Antibody Fv variants against a Bacteroidota HMA domain-containing protein

Target, an HMA domain-containing protein from Bacteroidota: MNTLKFKSNINCTGCLSKVTPVMNDEKAIQQWDVNLEHDDRTLTVETNDLSAEEVQKIVGKVGFKAQLIED

Starting Fv, with heavy (HC) and light (LC) chains each numbered sequentially: VH: QVQLVQSGAEVKETGESLNISCKVSGNSSTDYFISWVRQMPGNGLEWMGRIFLGDSFTNYRPSFQGHVTISADKSTSTAYLQWRSLKASDTAMYYCARDELIKLKRIGYNQAFDIWGQGTMVTVSS VL: EIVMTQSPLTLPVTPGAPASISCRSSQSLLRGKENNLLDWYLQKPGQSPQLLIYLASTRFSGVPDRFSGSGSGTDFTLKISRVEAEDVGVYYCMQSNRGGDFGQGTRLEIK

Predicted structure:
């Protein structure tokens, strides 16, 4: 299980409404969340199988961007 | 209190165009989806598609894509369902519903139809 | 795209008796570890549908606790512990991702 964290432009409840179906469609995502209280709008994704690039592509389908936060 | 108020019943003939509406009234923003749901006489519910009021971002059930057009006017908080050429098989009750985001107590999100319009009966004679 | 199959299609019930409605999906509705994207709706005679249960088991605000939902993956159940006259109507399950697919409905009747 890998936890990927991204700085994102998912900045409002409406943005979450668009992102929710594409994230929930992805069976390789075990859990996900967006911290709307953080300046980075941190997108956290728990997955065994997805790369950062694949997550970026998923949110890109609905017009959002995510930049991997590396340790 | 948020309400979805739909336009009145329509009696039409095949080949005619039609535009029915769903107005969001009360204390509302435009930060949500409105879905359209068809109920043919004596039958169950069928989701047709949805539109985000704020920017007209639209999703269709594939079987309805190209057969109806879903649009919105955010200045009036109104969603529309439109036909260019009605068929007798379009005879049905049409509901609009608000697709509300429900944050889970744990990680994740879900959406549910928490508010429904009163329905618009469309009758198409051949 | 997901086929939702309900049974029975008609359910006659004596007032005060329990009722149970089954819903099966052609694909798993489980997302992640425990989130089942399944809702239940009731359409009373002459009315618009109303939300009863979301996420398979969470009652919507104002729904009496005699209604309960359970199940996971592809098999789900709505139970009414003690049917009342106002519970008459058609019950629909629906998968709740990317729009929705409804079951064909279960008409609950008082006999």
């Amino acid at each position: 299980m890998n936890t990927l964290k991204f700085k994102s432009n998912i900045n409002c409840t409406g943005c979450l409404s668009k992102v929710t179906p594409v994230m929930n469609d992805e069976k390789a995502i075990q859990q996900w969340d967006v911290n709307l209280e953080h300046d980075d709008r941190t997108l956290t994704v728990e997955t065994n199988d997805l790369s950062a690039e694949e997550v970026q592509k998923i949110v890109g389908k609905v017009g959002f961007k995510a930049q991997l936060i590396e340790d | 209190q948020v309400q979805l108020v739909q336009s009145g019943a329509e009696v039409k003939e095949t080949g005619e165009s039609l535009n029915i509406s769903c107005k969001v009234s009360g204390n509302s923003s435009t930060d949500y989806f409105i879905s359209w749901v068809r109920q043919m006489p004596g039958n169950g519910l069928e989701w047709m598609g949805r539109i985000f009021l704020g920017d007209s971002f639209t999703n269709y059930r594939p079987s309805f894509q190209g057969h109806v057009t879903i649009s919105a006017d955010k200045s009036t908080s109104t969603a529309y369902l439109q036909w260019r050429s009605l068929k007798a098989s379009d005879t049905a009750m049409y509901y609009c519903a608000r697709d509300e985001l429900i944050k889970l107590k744990r990680i994740g999100y879900n959406q549910a139809f928490d508010i429904w319009g009163q329905g618009t009966m469309v009758t198409v004679s051949s | 795209e997901i086929v939702m199959t309900q049974s029975p299609l008609t359910l006659p019930v004596t007032p005060g008796a329990p009722a149970s409605i089954s819903c099966r999906s052609s694909q798993s509705l489980l997302r992640g570890k425990e989130n089942n994207l399944l809702d239940w709706y009731l359409q009373k005679p002459g009315q618009s549908p109303q939300l009863l249960i979301y996420l398979a088991s969470t009652r919507f605000s104002g729904v009496p606790d005699r209604f309960s939902g359970s199940g996971s993956g592809t098999d789900f159940t709505l139970k009414i512990s003690r049917v009342e006259a106002e519970d008459v109507g058609v019950y629909y399950c629906m998968q709740s991702n990317r729009g929705g697919d409804f079951g064909q409905g279960t008409r609950l009747e008082i006999k």

All structures and effects described here come from computation, and none has been measured experimentally.

1. Changing HC aspartate 55 to valine and LC arginine 98 to isoleucine is predicted to destabilize the complex greatly. In the starting design, HC Asp55 forms a salt bridge with target Lys18, and LC Arg98 forms another with target Asp25. Hydrophobic side chains can replace neither charge pair, which may be why the variant cannot be placed reliably on the target. The starting design is kept.

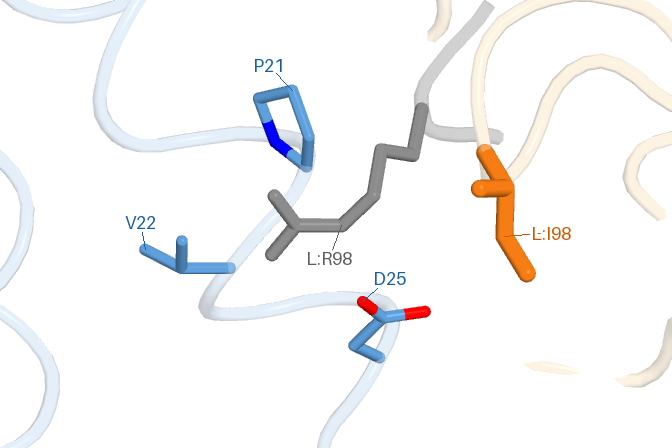
LC arginine 98 (gray) to isoleucine (orange) near target Pro21, Val22 and Asp25 (blue), with the variant laid onto the earlier design's pose. Dashes in these pictures mark polar contacts in a single prediction; some don't hold up in repeat predictions, and the text doesn't count them.

2. HC phenylalanine 52 to arginine, with HC aspartate 55 to serine, is predicted to be strongly destabilizing and is discarded. HC Phe52 originally lies against target Gly14 and Lys18. The variant has no dependable binding geometry, but removing the acidic partner of that lysine while adding a positive charge nearby is plausibly unfavorable.

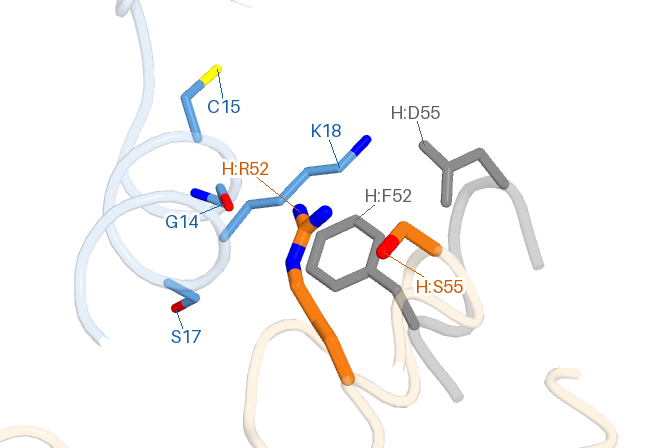
HC phenylalanine 52 to arginine and aspartate 55 to serine, with target Gly14, Cys15, Ser17 and Lys18.

3. The single change of HC asparagine 110 to threonine is predicted to stabilize the complex. The asparagine makes no consistent target contact, and the threonine only grazes target Thr20 and Asn24. These contacts hardly explain the gain, although a β-branched residue might help shape CDR-H3. The variant becomes the best design so far.

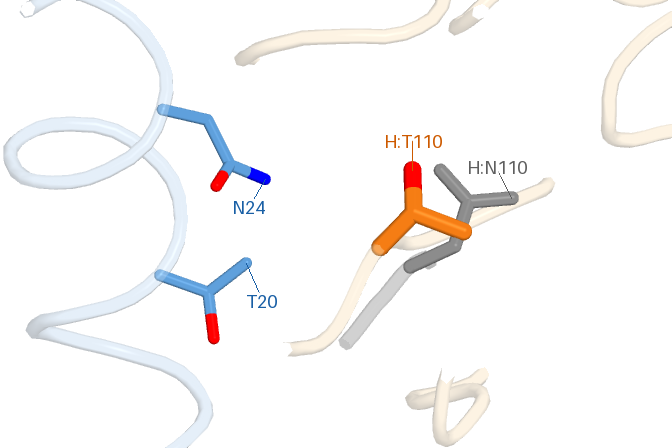
HC asparagine 110 to threonine, beside target Thr20 and Asn24.

4. Relative to that design, HC phenylalanine 33 to aspartate is predicted to destabilize the complex. The ring rests on target Ser17 and Lys18, whereas the aspartate offers a hydrogen bond to Ser17. Packing is also lost between HC Phe52 and target Lys18, and between LC Arg31 and target Lys27. The polar contact seems a poor exchange for aromatic cover of this helix, and the phenylalanine stays.

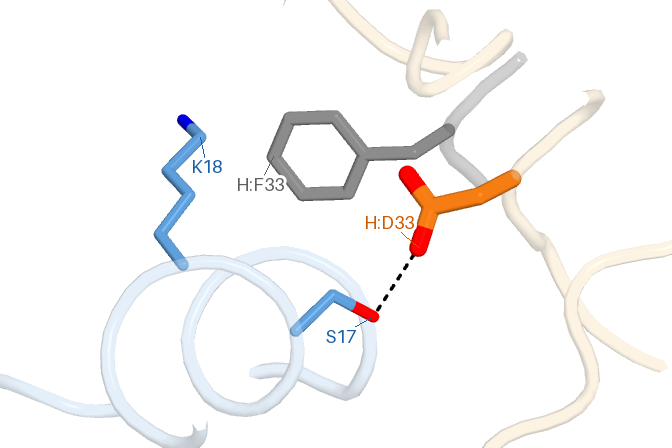
HC phenylalanine 33 to aspartate, with target Ser17 and Lys18.

5. Together, HC arginine 106 to glycine and LC arginine 31 to lysine are predicted to stabilize the complex. HC position 106 has no persistent target contact with either residue. LC Arg31 hydrogen-bonds to the backbone of target Asn24 and leans on Lys27, while the lysine packs against Asn24 and bonds to the target backbone at Met23, Asn24, Glu26 and Ile29. Its compact ammonium group may suit this cluster of carbonyls, though neither change is tested alone. Both are carried forward, despite lost contacts from HC Ile107, HC Tyr109 and LC Asn97 to target Trp32, Asp33 and Pro21, respectively.

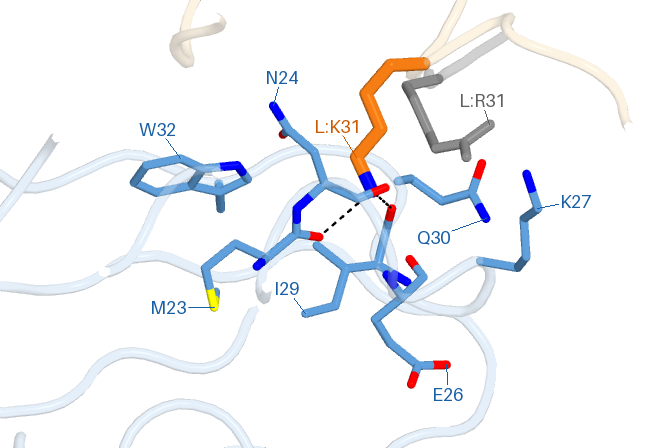
LC arginine 31 to lysine, among target Met23, Asn24, Glu26, Lys27 and Ile29.

6. For HC phenylalanine 52 to aspartate, a large destabilization is predicted, and the change is dropped. The phenylalanine covers target Gly14 and Lys18, and without it the Fv finds no reliable placement. Although an acid could in principle pair with the lysine, this position appears to need a nonpolar surface against it.

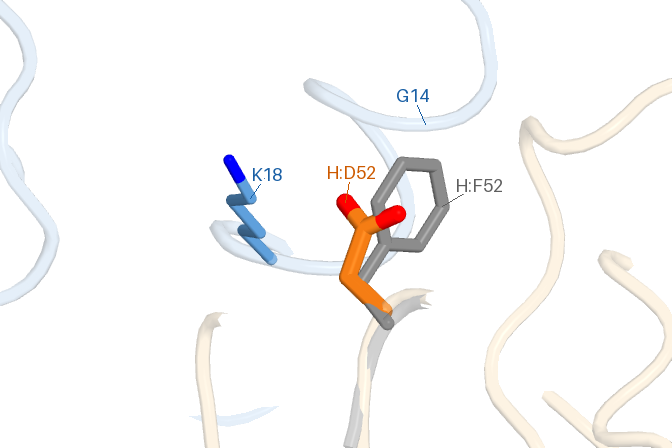
HC phenylalanine 52 to aspartate, near target Gly14 and Lys18.

7. Changing HC phenylalanine 57 to tyrosine and HC glutamine 111 to histidine leaves predicted stability about the same. The ring at HC position 57 keeps target Val62 and trades Lys18 for Val22. Where the glutamine only brushes target Ser17 and Pro21, the histidine bonds to the Ser17 backbone and packs against Thr20 and Pro21. LC Arg98 gains contact with target Lys27, but LC Lys31 loses its backbone bonds to target Met23, Asn24 and Glu26, perhaps offsetting the gains. Neither change is retained.

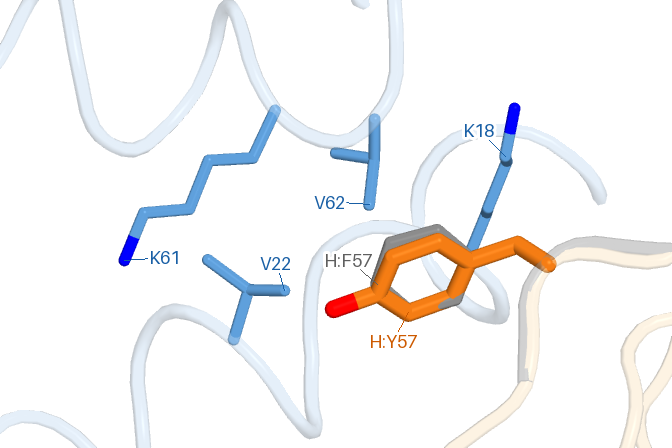
HC phenylalanine 57 to tyrosine near target Lys18, Val22, Lys61 and Val62, with the old binder laid onto the new pose.

8. A variant with HC isoleucine 107 to arginine and HC alanine 112 to isoleucine is predicted to stabilize the complex. The arginine preserves its predecessor's packing against target strand residues Gln31 and Asp33, adding a hydrogen bond to Gln31 and a salt bridge to Glu46. HC position 112 makes no lasting target contact before or after, and LC Lys31 loses its bond to target Met23. The arginine's reach and charge offer a likely explanation, but an indirect contribution from HC Ile112 cannot be excluded. Both changes are kept.

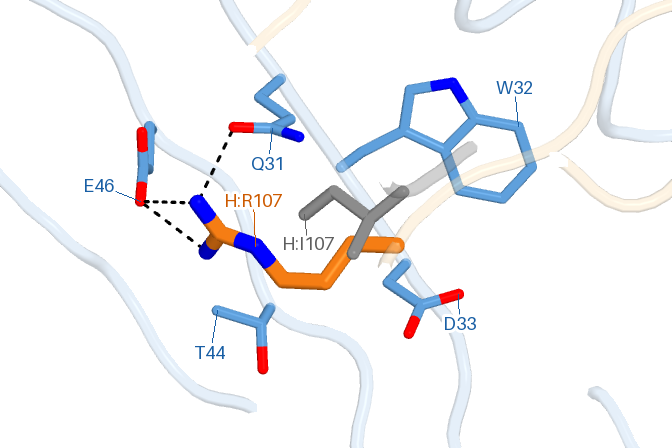
HC isoleucine 107 to arginine, with target Gln31, Trp32, Asp33, Thr44 and Glu46.

9. On its own, HC glutamine 111 to leucine is predicted to stabilize the complex, and it joins the best design so far. The glutamine skims target Thr20, Pro21 and Asn24, whereas the leucine settles against Pro21, whose nonpolar ring probably suits an aliphatic partner. Elsewhere, HC Leu101 gains packing with target Thr13, and HC Arg107 gives up its hydrogen bond to target Gln31.

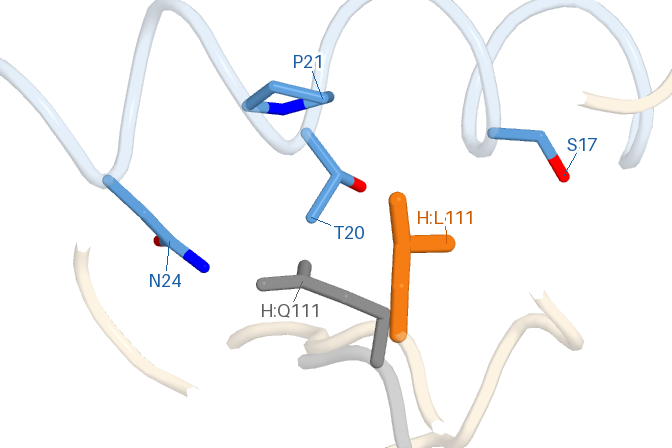
HC glutamine 111 to leucine, beside target Ser17, Thr20, Pro21 and Asn24.

10. Combining HC phenylalanine 52 to serine with the reversion of HC threonine 110 to asparagine is predicted to destabilize the complex. The serine loses the ring's contact with target Lys18, and HC Phe33 no longer packs against target Pro21. New hydrogen bonds from HC Asn110 and LC Lys31 to target Asn24 do not compensate, nor does added packing by HC Tyr109 and Leu111. Variants 3 and 6 suggest that both changes may contribute, and neither is kept.

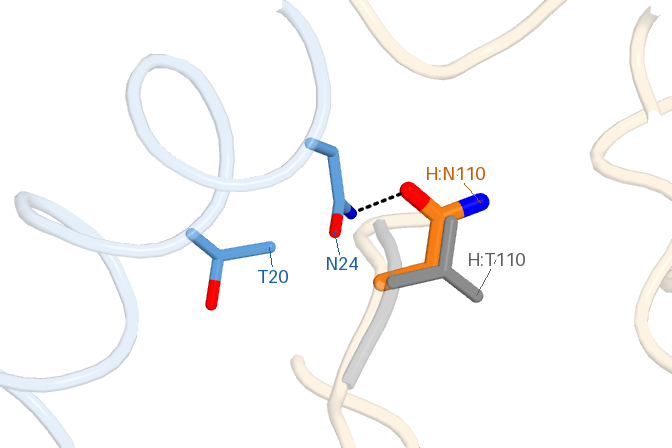
HC threonine 110 to asparagine, with target Thr20 and Asn24.

11. With HC phenylalanine 33 to aspartate and HC leucine 101 to phenylalanine, the complex is predicted to be greatly destabilized. The aspartate exchanges packing against target Ser17, Lys18 and Pro21 for a hydrogen bond to Ser17. HC Phe101 keeps target Leu16 but contacts Ser17 instead of Thr13. Although HC Phe52 and Tyr109 gain contacts, losing the ring at HC position 33 probably hurts, as in variant 4. The share due to HC Phe101 is unresolved, and both changes are discarded.

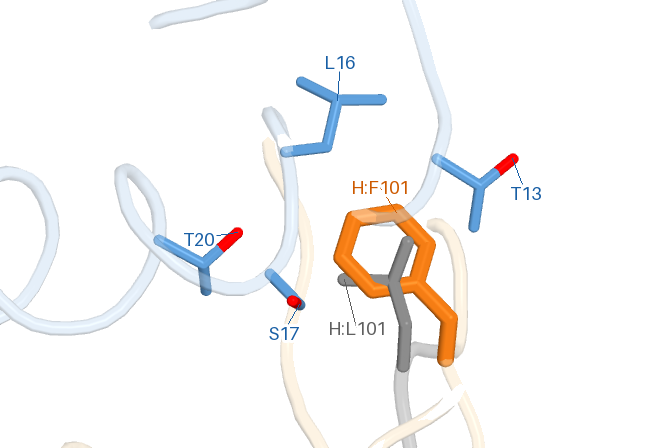
HC leucine 101 to phenylalanine, near target Thr13, Leu16, Ser17 and Thr20.

12. HC phenylalanine 57 to isoleucine, paired with HC leucine 101 to methionine, is predicted to destabilize the complex and is not adopted. The isoleucine still meets target Lys18 and Val62, and the methionine retains target Thr13 and Leu16 while adding Ser17. HC Asp31 and Leu111 also gain packing, so the contacts do not account for the loss. A smaller surface at HC position 57 or the flexibility of methionine might be responsible.

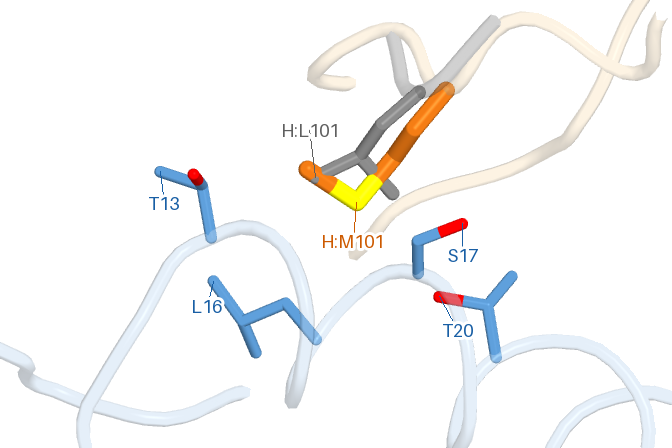
HC leucine 101 to methionine, near target Thr13, Leu16, Ser17 and Thr20.

13. Changing LC asparagine 97 to tyrosine and LC arginine 98 to histidine is predicted to be roughly neutral. Either residue at LC position 97 makes only marginal contact. LC Arg98 lies against target Asp25 and Lys27, while the histidine keeps Lys27 and bonds to the backbone of Asn24. The exchange appears even, and the best design so far stands.

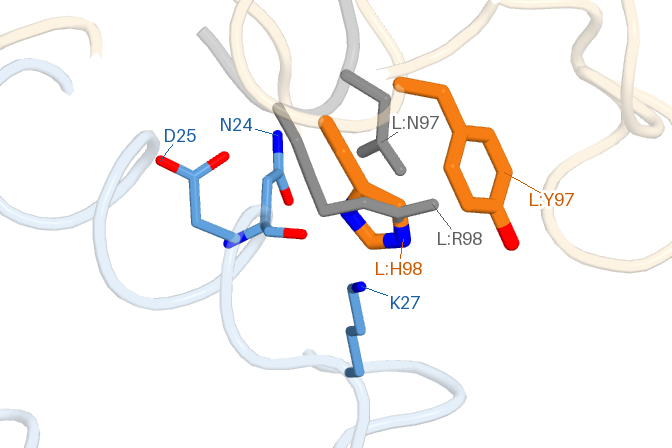
LC asparagine 97 to tyrosine and arginine 98 to histidine, with target Asn24, Asp25 and Lys27.

14. LC glycine 32 to aspartate has little predicted effect on stability and is not carried forward. The new side chain packs against target Gln31, which the glycine scarcely reaches, and LC Lys31 gains a hydrogen bond to target Asn24. Loss of the main-chain bond between HC Gly108 and target Trp32 may cancel these gains.

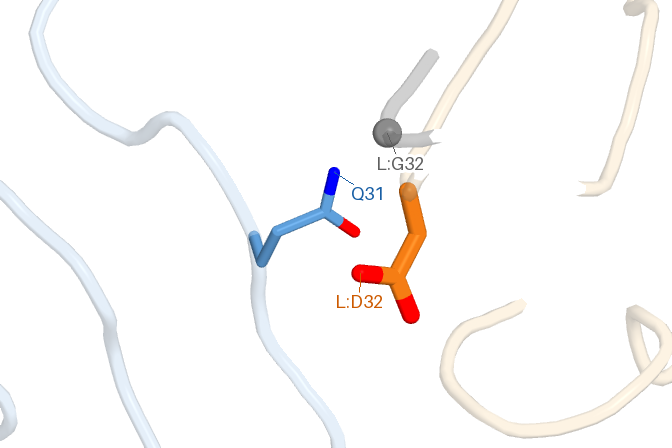
LC glycine 32 to aspartate, beside target Gln31.

15. The combination of HC phenylalanine 52 to asparagine and HC glycine 108 to glutamate is predicted to destabilize the complex severely. The asparagine retains only a faint contact with target Lys18. The glycine's backbone hydrogen bonds to target Trp32 and Asp33 give way to glutamate packing against Gln31. HC Lys103 also loses its salt bridge to target Asp33, and LC Arg98 its contact with target Lys27. An acidic side chain may hinder close approach to this strand, but its effect cannot be separated from loss of the ring. Both changes are rejected.

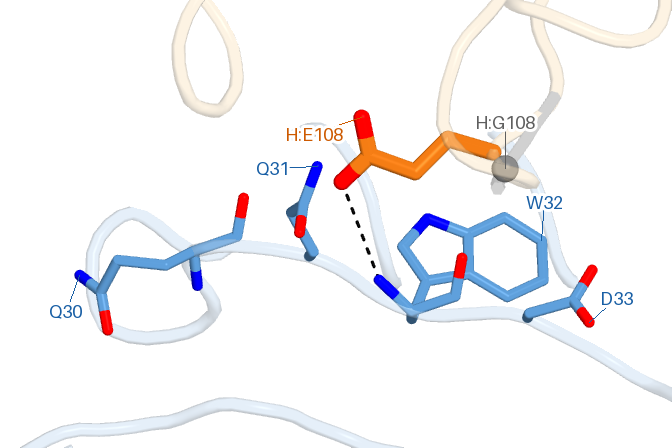
HC glycine 108 to glutamate, along target Gln30, Gln31, Trp32 and Asp33.

The best design overall is variant 9: VH: QVQLVQSGAEVKETGESLNISCKVSGNSSTDYFISWVRQMPGNGLEWMGRIFLGDSFTNYRPSFQGHVTISADKSTSTAYLQWRSLKASDTAMYYCARDELIKLKGRGYTLIFDIWGQGTMVTVSS VL: EIVMTQSPLTLPVTPGAPASISCRSSQSLLKGKENNLLDWYLQKPGQSPQLLIYLASTRFSGVPDRFSGSGSGTDFTLKISRVEAEDVGVYYCMQSNRGGDFGQGTRLEIK

It carries HC Gly106, Arg107, Thr110, Leu111 and Ile112, together with LC Lys31. Its interface is modelled with confidence, and the complex is predicted to be far more stable than that of the starting design.

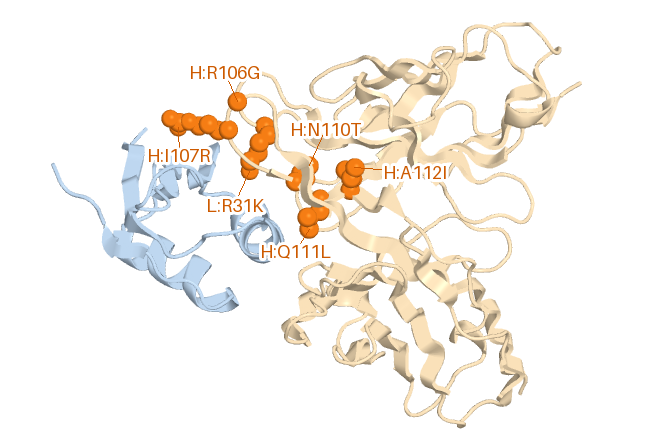
The final complex, with the target in pale blue, the binder in pale orange and side chains that differ from the start as orange spheres.

The predictions favor a binder that covers the target's helical face with nonpolar side chains. Aromatic rings at HC positions 33, 52 and 57 surround target Lys18, while HC Asp55 pairs with its charge. Leucines suit HC position 101, against target Thr13 and Leu16, and HC position 111, against target Pro21. HC Tyr109 spans target Leu16 and Trp32, and threonine is preferred to asparagine at HC position 110.

Along the target's strands, the favored design uses backbone hydrogen bonds from HC Gly108 and long basic side chains, with HC Lys103 meeting target Asp33 and HC Arg107 meeting target Glu46. LC Arg98 covers target Asp25 and Lys27, where histidine also appears tolerated. LC Lys31 belongs to a favorable pair of changes, although its hydrogen bonds vary between models.

The predictions argue against aspartate at HC position 33, polar or charged replacements for HC Phe52, and making HC position 55 and LC position 98 hydrophobic together. Glutamate at HC position 108 is also suspect. Added hydrogen bonds do not appear to repay lost aromatic packing around target Lys18.